# Nanobody design against a dinitrogenase iron-molybdenum cofactor biosynthesis domain

This site poses a problem of mixed chemistry. A strand offers backbone hydrogen bonds and nonpolar side chains, but charged residues lie close by, so a binder has to cover the oily surface without burying an unpaired charge. The target is a dinitrogenase iron-molybdenum cofactor biosynthesis domain-containing protein from unclassified Bacteroidota, and the binder is a nanobody. All structures and binding outcomes here are computer predictions, with nothing measured experimentally.

Target sequence: MSIIGITTTLNNIEKGYVDLSFGRCEYFLILNTEKTSFEFYENIYKKNKDNAGIDSIEFLKQKGVDMIITGNIGSKVMECIDRYKIRLIIAKENNLKLDNIIKKLKLN

Starting nanobody: QVQLQESGGGLVQAGGSLRLSCTASGRTFSIFAMGWFRQAPGKDREFVAAIYWIAGSTDNAGSVKGRFTISRDNAKNTVYLQMNSLKPEDTAVYYCAATTYLTLDPAKDVSYWGQGTQVTVSS

Predicted complex (target, then binder):
């Protein structure tokens, strides 16, 4: 059982990419692997002066996310991830298409 | 920093079975995939099997399909390779491998290797 949060460049699986910025990404994609369902959320925190990453991690926690796929993570967010026991998978490339990731990992 | 420790290798008769274990320690929360490679004397290291941590899907090399099964215990950060119907051709050093970042081809993007465990299958 996993609820996966992915930071994305667009709210579209076929056209979007993994967004390497955690707190300032464009969208969050939330996948529930048991229900084979997904939902996009606009990142309303991306323009916050302070605490965009902290607000983002709290949002994902409230959604029940137990695994995050993203790129850049600040130290304060990393502390939250450790405390919340959330698994973190780091993307290093900005050309990772969402549909390829979902197909490879059989998340549909 | 991830460390990998293999166990379970040894000498076995053809047709027999062995189970290899590999336990990961360190920054294990970053593991994306784990698996096994093997290297016979005078040959290149070749892929054997992998398991993905997200959904638990697996890949097997064609030469071992139907004979080897990879599985995991997430709580112990451990993968197992159950090797059945062993043949002398399976004789090799078996290496645990881990990939700790997102990639579409983890077998080509190994981040960490174990020290290896010898499997010898006598005829």
């Amino acid at each position: 059982m996993s609820i996966i949060g992915i930071t994305t460049t667009l709210n579209n699986i076929e056209k979007g990419y993994v967004d390497l910025s955690f707190g300032r990404c464009e969208y969050f994609l939330i996948l529930n692997t048991e229900k084979t369902s997904f939902e996009f959320y606009e990142n309303i925190y991306k323009k916050n002066k302070d605490n965009a990453g902290i607000d983002s991690i709290e949002f994902l926690k409230q959604k029940g996310v137990d695994m995050i796929i993203t790129g850049n993570i600040g130290s304060k967010v990393m502390e939250c991830i450790d405390r919340y026991k959330i698994r973190l998978i780091i993307a290093k490339e900005n050309n990772l298409k969402l549909d390829n990731i979902i197909k490879k990992l059989k998340l549909n | 920093q991830v460390q990998l420790q293999e166990s379970g290798g040894g000498l076995v008769q053809a047709g027999g079975s062995l189970r290899l274990s590999c336990t990961a320690s360190g920054r294990t929360f970053s593991i994306f995939a784990m698996g096994w490679f093997r290297q016979a004397p005078g040959k290149d290291r070749e892929f054997v099997a992998a398991i993905y941590w997200i959904a638990g899907s697996t890949d097997n090399a064609g030469s071992v399909k139907g004979r080897f099964t990879i599985s995991r215990d997430n709580a112990k950060n451990t993968v197992y390779l159950q090797m059945n119907s062993l043949k002398p051709e399976d004789t090799a050093v078996y290496y645990c491998a881990a990939t700790t970042y997102l990639t579409l081809d983890p077998a080509k993007d190994v981040s960490y290797w174990g020290q290896g465990t010898q499997v010898t299958v006598s005829s």

Numbering runs sequentially along each chain and follows no antibody scheme. Replacements are always in the binder, and each variant is compared with the parent, the best design up to that point.

At the start, the binder's CDR1 makes backbone hydrogen bonds to target R87, CDR2 lies against target M67 and the helix bearing K104 and L105, and CDR3 covers target I89 to K92.

## I to L at position 54, A to D at 55, T to R at 100

The combination gives a large predicted loss. In the parent, I54 rests on target M67, L105 and L107, A55 grazes the latter pair, and T100 has no stable partner. The variant moves a branch point and adds two charges. Its placement on the target is uncertain, so contacts cannot explain the loss.

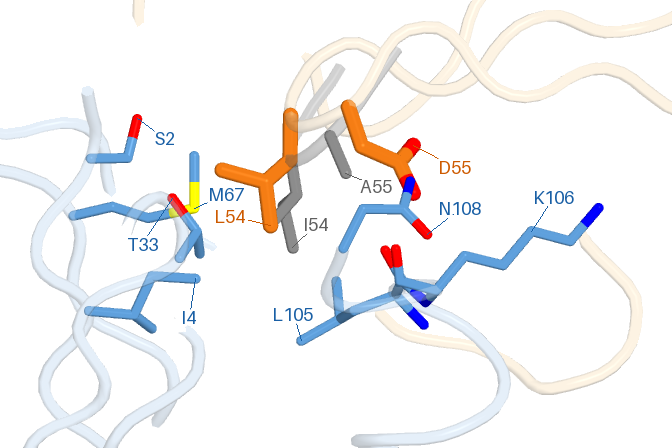
I to L at 54 and A to D at 55 near target M67, L105 and N108, with old side chains gray, new ones orange and target residues blue. Throughout, dashed lines are the polar contacts of just the one model drawn; the discussion ignores those that don't recur across predictions.

## S to W at position 57, Y to F at 101, L to I at 102

Predicted binding is reduced. The parent's S57 touches target K106, and its Y101 lies on target I90 and K92. Binder L102 fits among target I89, A91, L96 and I101 while pairing its backbone with I90. No reliable pose emerges, leaving the bulky indole, the missing hydroxyl and the shifted branch as possible causes.

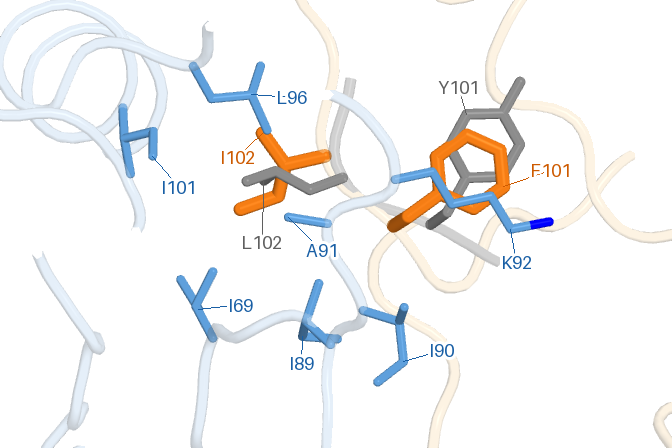
L to I at 102 and Y to F at 101, with target I89, I90, K92 and L96.

## F to R at position 32, I to L at 54, L to M at 104

This variant is far inferior by the score. Binder F32 covers target I89 and L105 in the parent, while binder L104 contacts target N100, I101 and K104. Arginine at 32 would bring charge onto a nonpolar patch, a plausible cost, though the model settles on no pose that could show it.

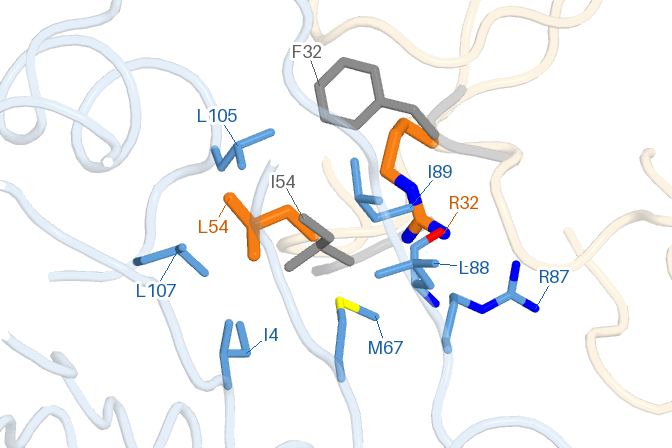
I to L at 54 and F to R at 32, laid onto the parent's pose beside target M67, I89 and L105.

## I to L at position 54, Y to V at 101, L to D at 104

These replacements are predicted to destabilize the complex severely. Valine lacks the reach of the ring that lies on target I90 and K92, and aspartate cannot reproduce leucine's nonpolar contact with target I101. Either could matter, but the new arrangement is unresolved.

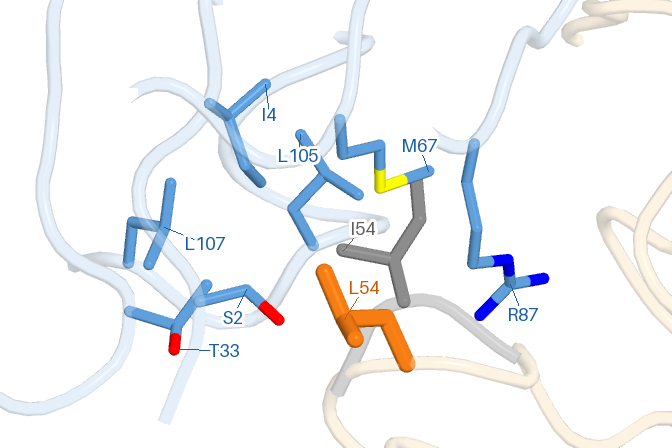
I to L at 54, with target I4, M67, L105 and L107.

## F to S at position 32, A to D at 55, T to R at 100

The result is a predicted gain, and this variant becomes the parent. S32 keeps contact with target I89 but gives up L105. D55 forms a salt bridge with target K104 and rests against N108, where alanine only brushed the surface. R100 gains a backbone-to-backbone hydrogen bond with target I90.

Unchanged residues shift too. Binder F29 gains packing on target I81 and D82 while losing its backbone bond to R87, I54 reaches target I89, and Y52 lets go of target K104. D55 and R100 also occur in the first variant, so their effect depends on context. Perhaps the smaller residue at 32 lets the loops settle differently, but it is not tested alone.

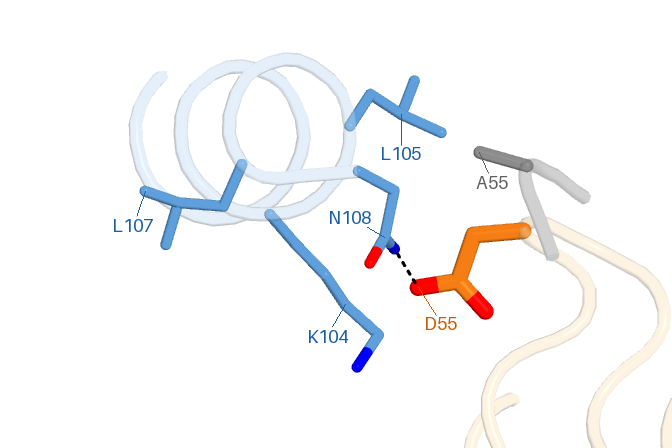
A to D at 55, with target K104, L105 and N108.

## F to L at position 29, S to D at 32, L to G at 102

Predicted binding falls steeply. The parent's F29 nestles among target M78, I81, D82 and L88, and its L102 covers target I89 and L96. The replacements shrink one side chain, delete the other and put a carboxylate where S32 meets I89. Lost nonpolar burial is a reasonable inference, although no dependable pose supports it.

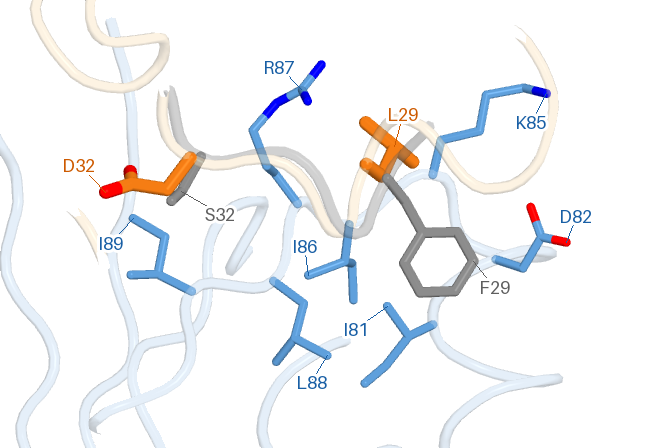
F to L at 29 and S to D at 32, superimposed on the parent's pose near target I81, D82, L88 and I89.

## I to V at position 54, R to T at 100, Y to F at 101

By the score, this design is much inferior to the parent. Valine offers less surface to target M67, I89 and L105 than I54 does. Threonine reverts the residue whose backbone pairs with target I90, and its branched side chain might alter the loop's shape. With the pose uncertain, neither effect can be separated from the loss of Y101's hydroxyl.

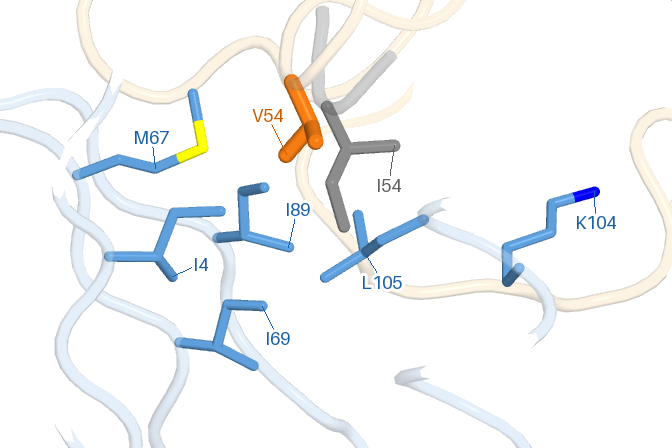
I to V at 54, with target M67, I89 and L105.

## R to H at position 27, I to L at 54, P to S at 106

This set is predicted to stabilize the complex and is carried forward as the parent. H27 hydrogen bonds to target D82, whereas R27 only skimmed M78. L54 retains target M67, I89 and L105 and adds K104, whose long aliphatic stem can suit a leucine. Neither proline nor serine at 106 has a lasting contact.

Binder F29 trades packing on target M78 and L88 for K85, I86 and R87, while keeping its backbone bond with L88. Leucine at 54 appears in three earlier losing variants, all with F32, so it may need the remodelled interface. No replacement here can be credited individually.

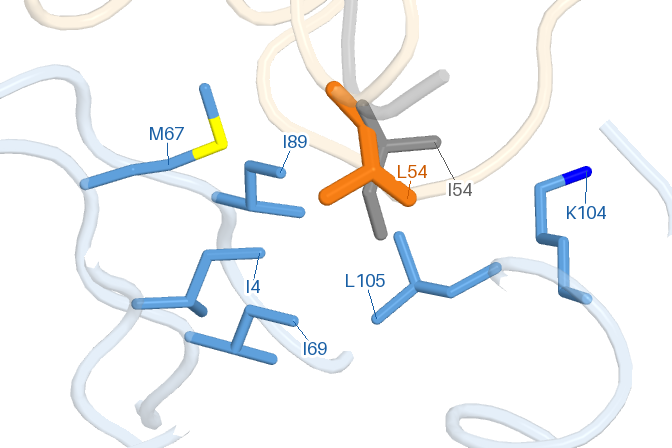
I to L at 54, with target M67, I89, K104 and L105.

## F to E at position 29, S to I at 32, R to L at 100

A large predicted loss follows. Glutamate replaces the ring lying between target I81 and R87 and may be repelled by target D82. Isoleucine could crowd the spot where S32 meets target I89, and leucine alters the residue paired with I90. The model cannot place this variant with confidence.

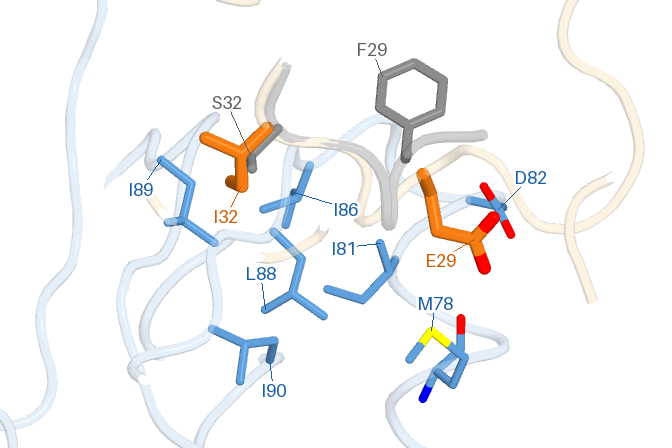
F to E at 29 and S to I at 32, overlaid on the parent's pose with target I81, D82 and I89.

## S to D at position 32, D to E at 55, L to R at 102

Predicted binding is greatly reduced. Binder S32 and L102 both touch target I89 in the parent, and both become charged, which probably makes them costly to bury. Glutamate also lengthens the side chain that hydrogen bonds to target N108. The variant's own contacts remain undetermined.

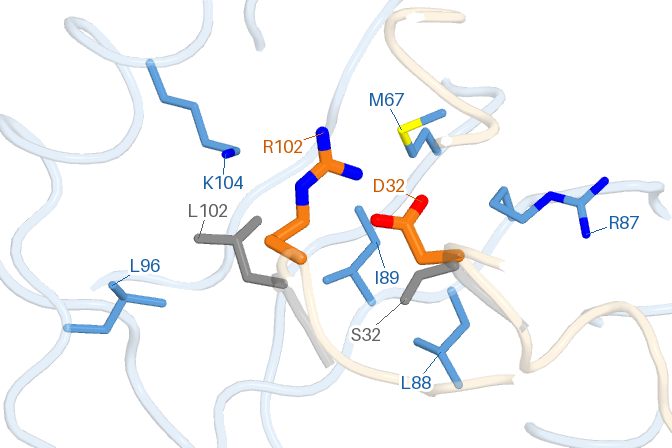
L to R at 102 and S to D at 32, laid onto the parent's pose near target I89, L96 and K104.

## S to G at position 30, I to E at 31, L to R at 102

The model predicts a much less stable complex. In the parent, S30 hardly meets target L88, and I31 binds target R87 through a backbone hydrogen bond. Arginine at 102 again faces target I89, L96 and the like-charged K104. That shared mismatch is suggestive, but no firm pose rules out the CDR1 changes.

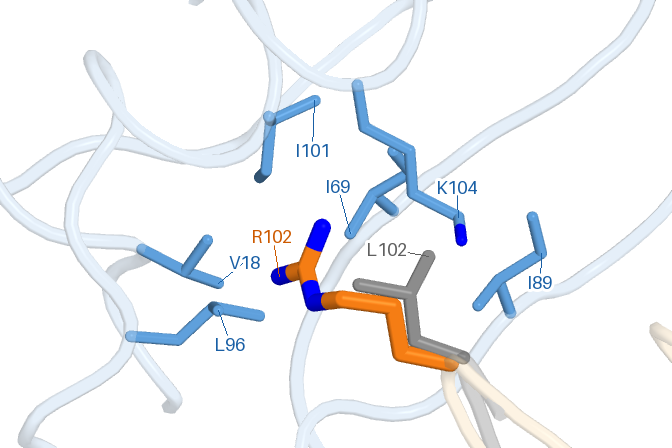
L to R at 102, superimposed on the parent's pose with target I89, L96 and K104.

## L to V at position 54, Y to F at 101, S to P at 106

Although chemically modest, these replacements bring a large predicted loss and no trustworthy pose. Valine may be too short to span target M67, I89, K104 and L105, and proline restores a backbone constraint. Both variants with V54 also carry F101, so the two cannot be disentangled. The parent's contacts suggest no specific role for the tyrosine hydroxyl.

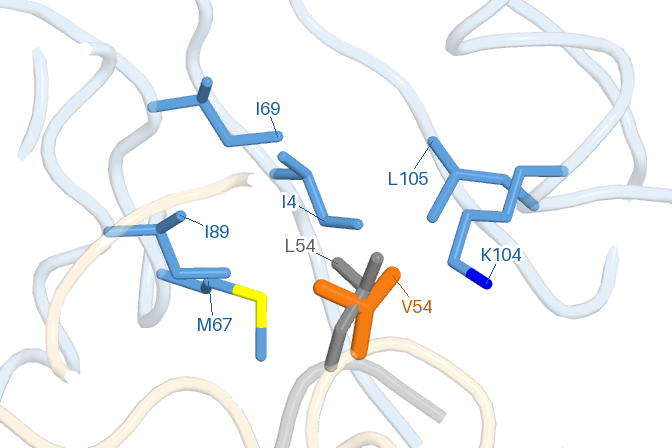
L to V at 54, with target M67, I89, K104 and L105.

## F to V at position 29, S to D at 57, Y to N at 101

The score puts this variant far below the parent. S57 has no persistent partner by this stage, but F29 lies across target I81, D82 and K85 to R87, and Y101 covers target I90 and K92. Removing both rings probably sacrifices packing at separate ends of the site, though the new geometry is uncertain.

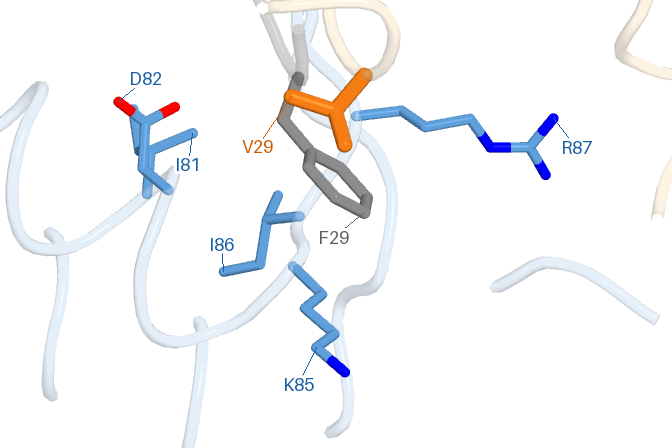
F to V at 29, with target I81, D82, K85 and R87.

## F to L at position 29, I to L at 31, Y to D at 101

Predicted binding drops sharply. L29 stays nonpolar but lacks phenylalanine's flat face, and L31 could in principle keep the backbone bond to target R87. D101 might pair with target K92, yet would cover I90 poorly. No convincing pose shows any such compensation.

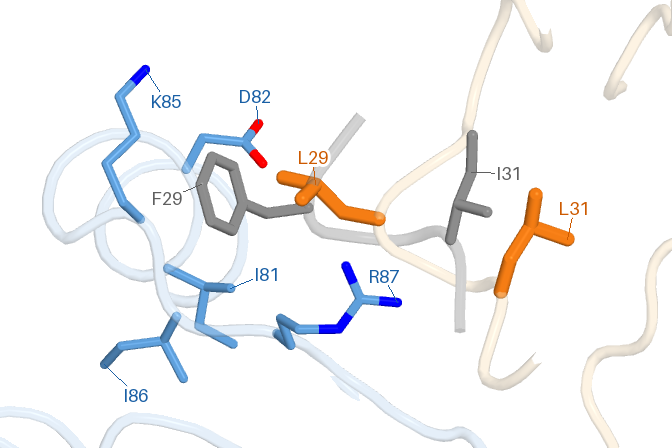
F to L at 29 and I to L at 31, with target I81, D82, I86 and R87.

## Y to N at position 101, L to D at 102, V to A at 110

Together these are predicted to destabilize the complex strongly. V110 makes no regular contact, whereas Y101 and L102 cover target I89, I90, K92 and L96 between them. Short polar side chains would likely leave that surface poorly shielded, an inference the uncertain pose cannot confirm.

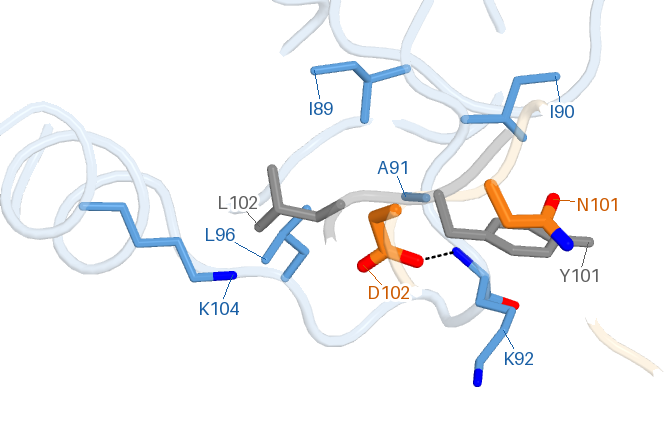
L to D at 102 and Y to N at 101, with target I89, I90, K92 and L96.

## F to E at position 29, Y to D at 101, L to W at 102

This design is inferior by a wide margin in the score and has no well-defined placement. Acids replace the rings that rest on target I81 and I90. Tryptophan may be too large for leucine's space by target I89 and L96, but the accompanying changes obscure its effect.

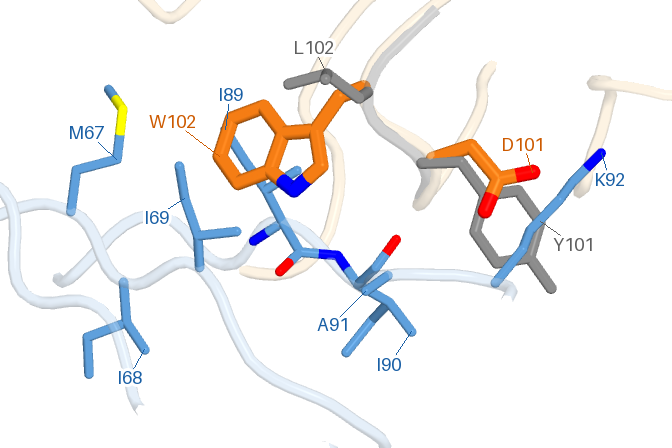
L to W at 102 and Y to D at 101, overlaid on the parent's pose near target I89, I90 and K92.

## S to A at position 32, W to R at 53, Y to L at 101

The outcome is a heavy predicted loss. Binder W53 lies against target R87 in the parent, and arginine would set like charges together there. Alanine drops a hydroxyl beside target I89, while leucine removes the ring over I90 and K92. Without a credible pose, the cause stays open.

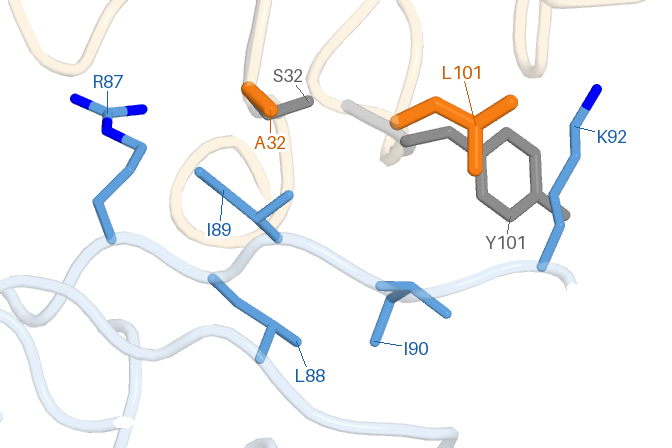
Y to L at 101 and S to A at 32, laid onto the parent's pose with target R87, I89, I90 and K92.

## The final design

The best design overall carries H27, S32, L54, D55, R100 and S106. Its predicted binding is far better than that of the starting nanobody, and its interface is modelled with confidence.

Final nanobody: QVQLQESGGGLVQAGGSLRLSCTASGHTFSISAMGWFRQAPGKDREFVAAIYWLDGSTDNAGSVKGRFTISRDNAKNTVYLQMNSLKPEDTAVYYCAATRYLTLDSAKDVSYWGQGTQVTVSS

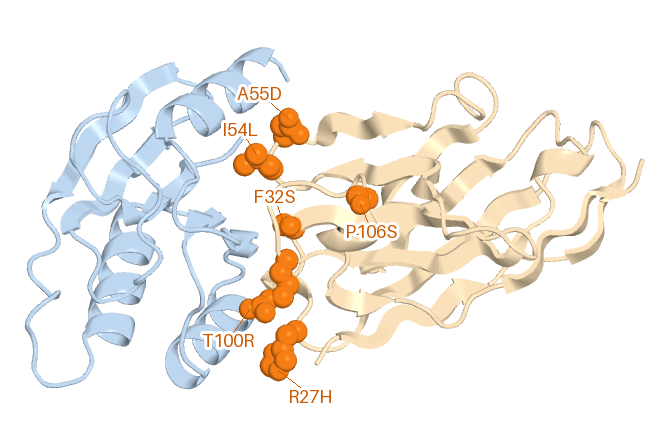
The whole final complex, with the target pale blue, the binder pale orange and side chains that differ from the start as orange spheres.

## What this target wants from a binder

The predictions favor a binder that grips the target strand from R87 to I90 through backbone hydrogen bonds, made by binder T28, F29, I31 and R100. Around these they favor aromatic side chains: F29 by target I81 and I86, W53 on R87, and Y101 over I90 and K92. Target I89 is covered by a small serine at binder position 32 and leucines at 54 and 102.

The favored polar contacts lie around this core. Binder H27 hydrogen bonds to target D82 and D55 to target N108, while binder D109 forms a salt bridge with target K92.

The predictions argue against charge at binder positions 29, 32, 53 and 102, and against shortening the side chain at 54. Every variant that replaces F29, Y101 or L102 has reduced predicted binding, even with a similar residue. Since all replacements come in groups, these preferences describe combinations, and none is established for a single position alone.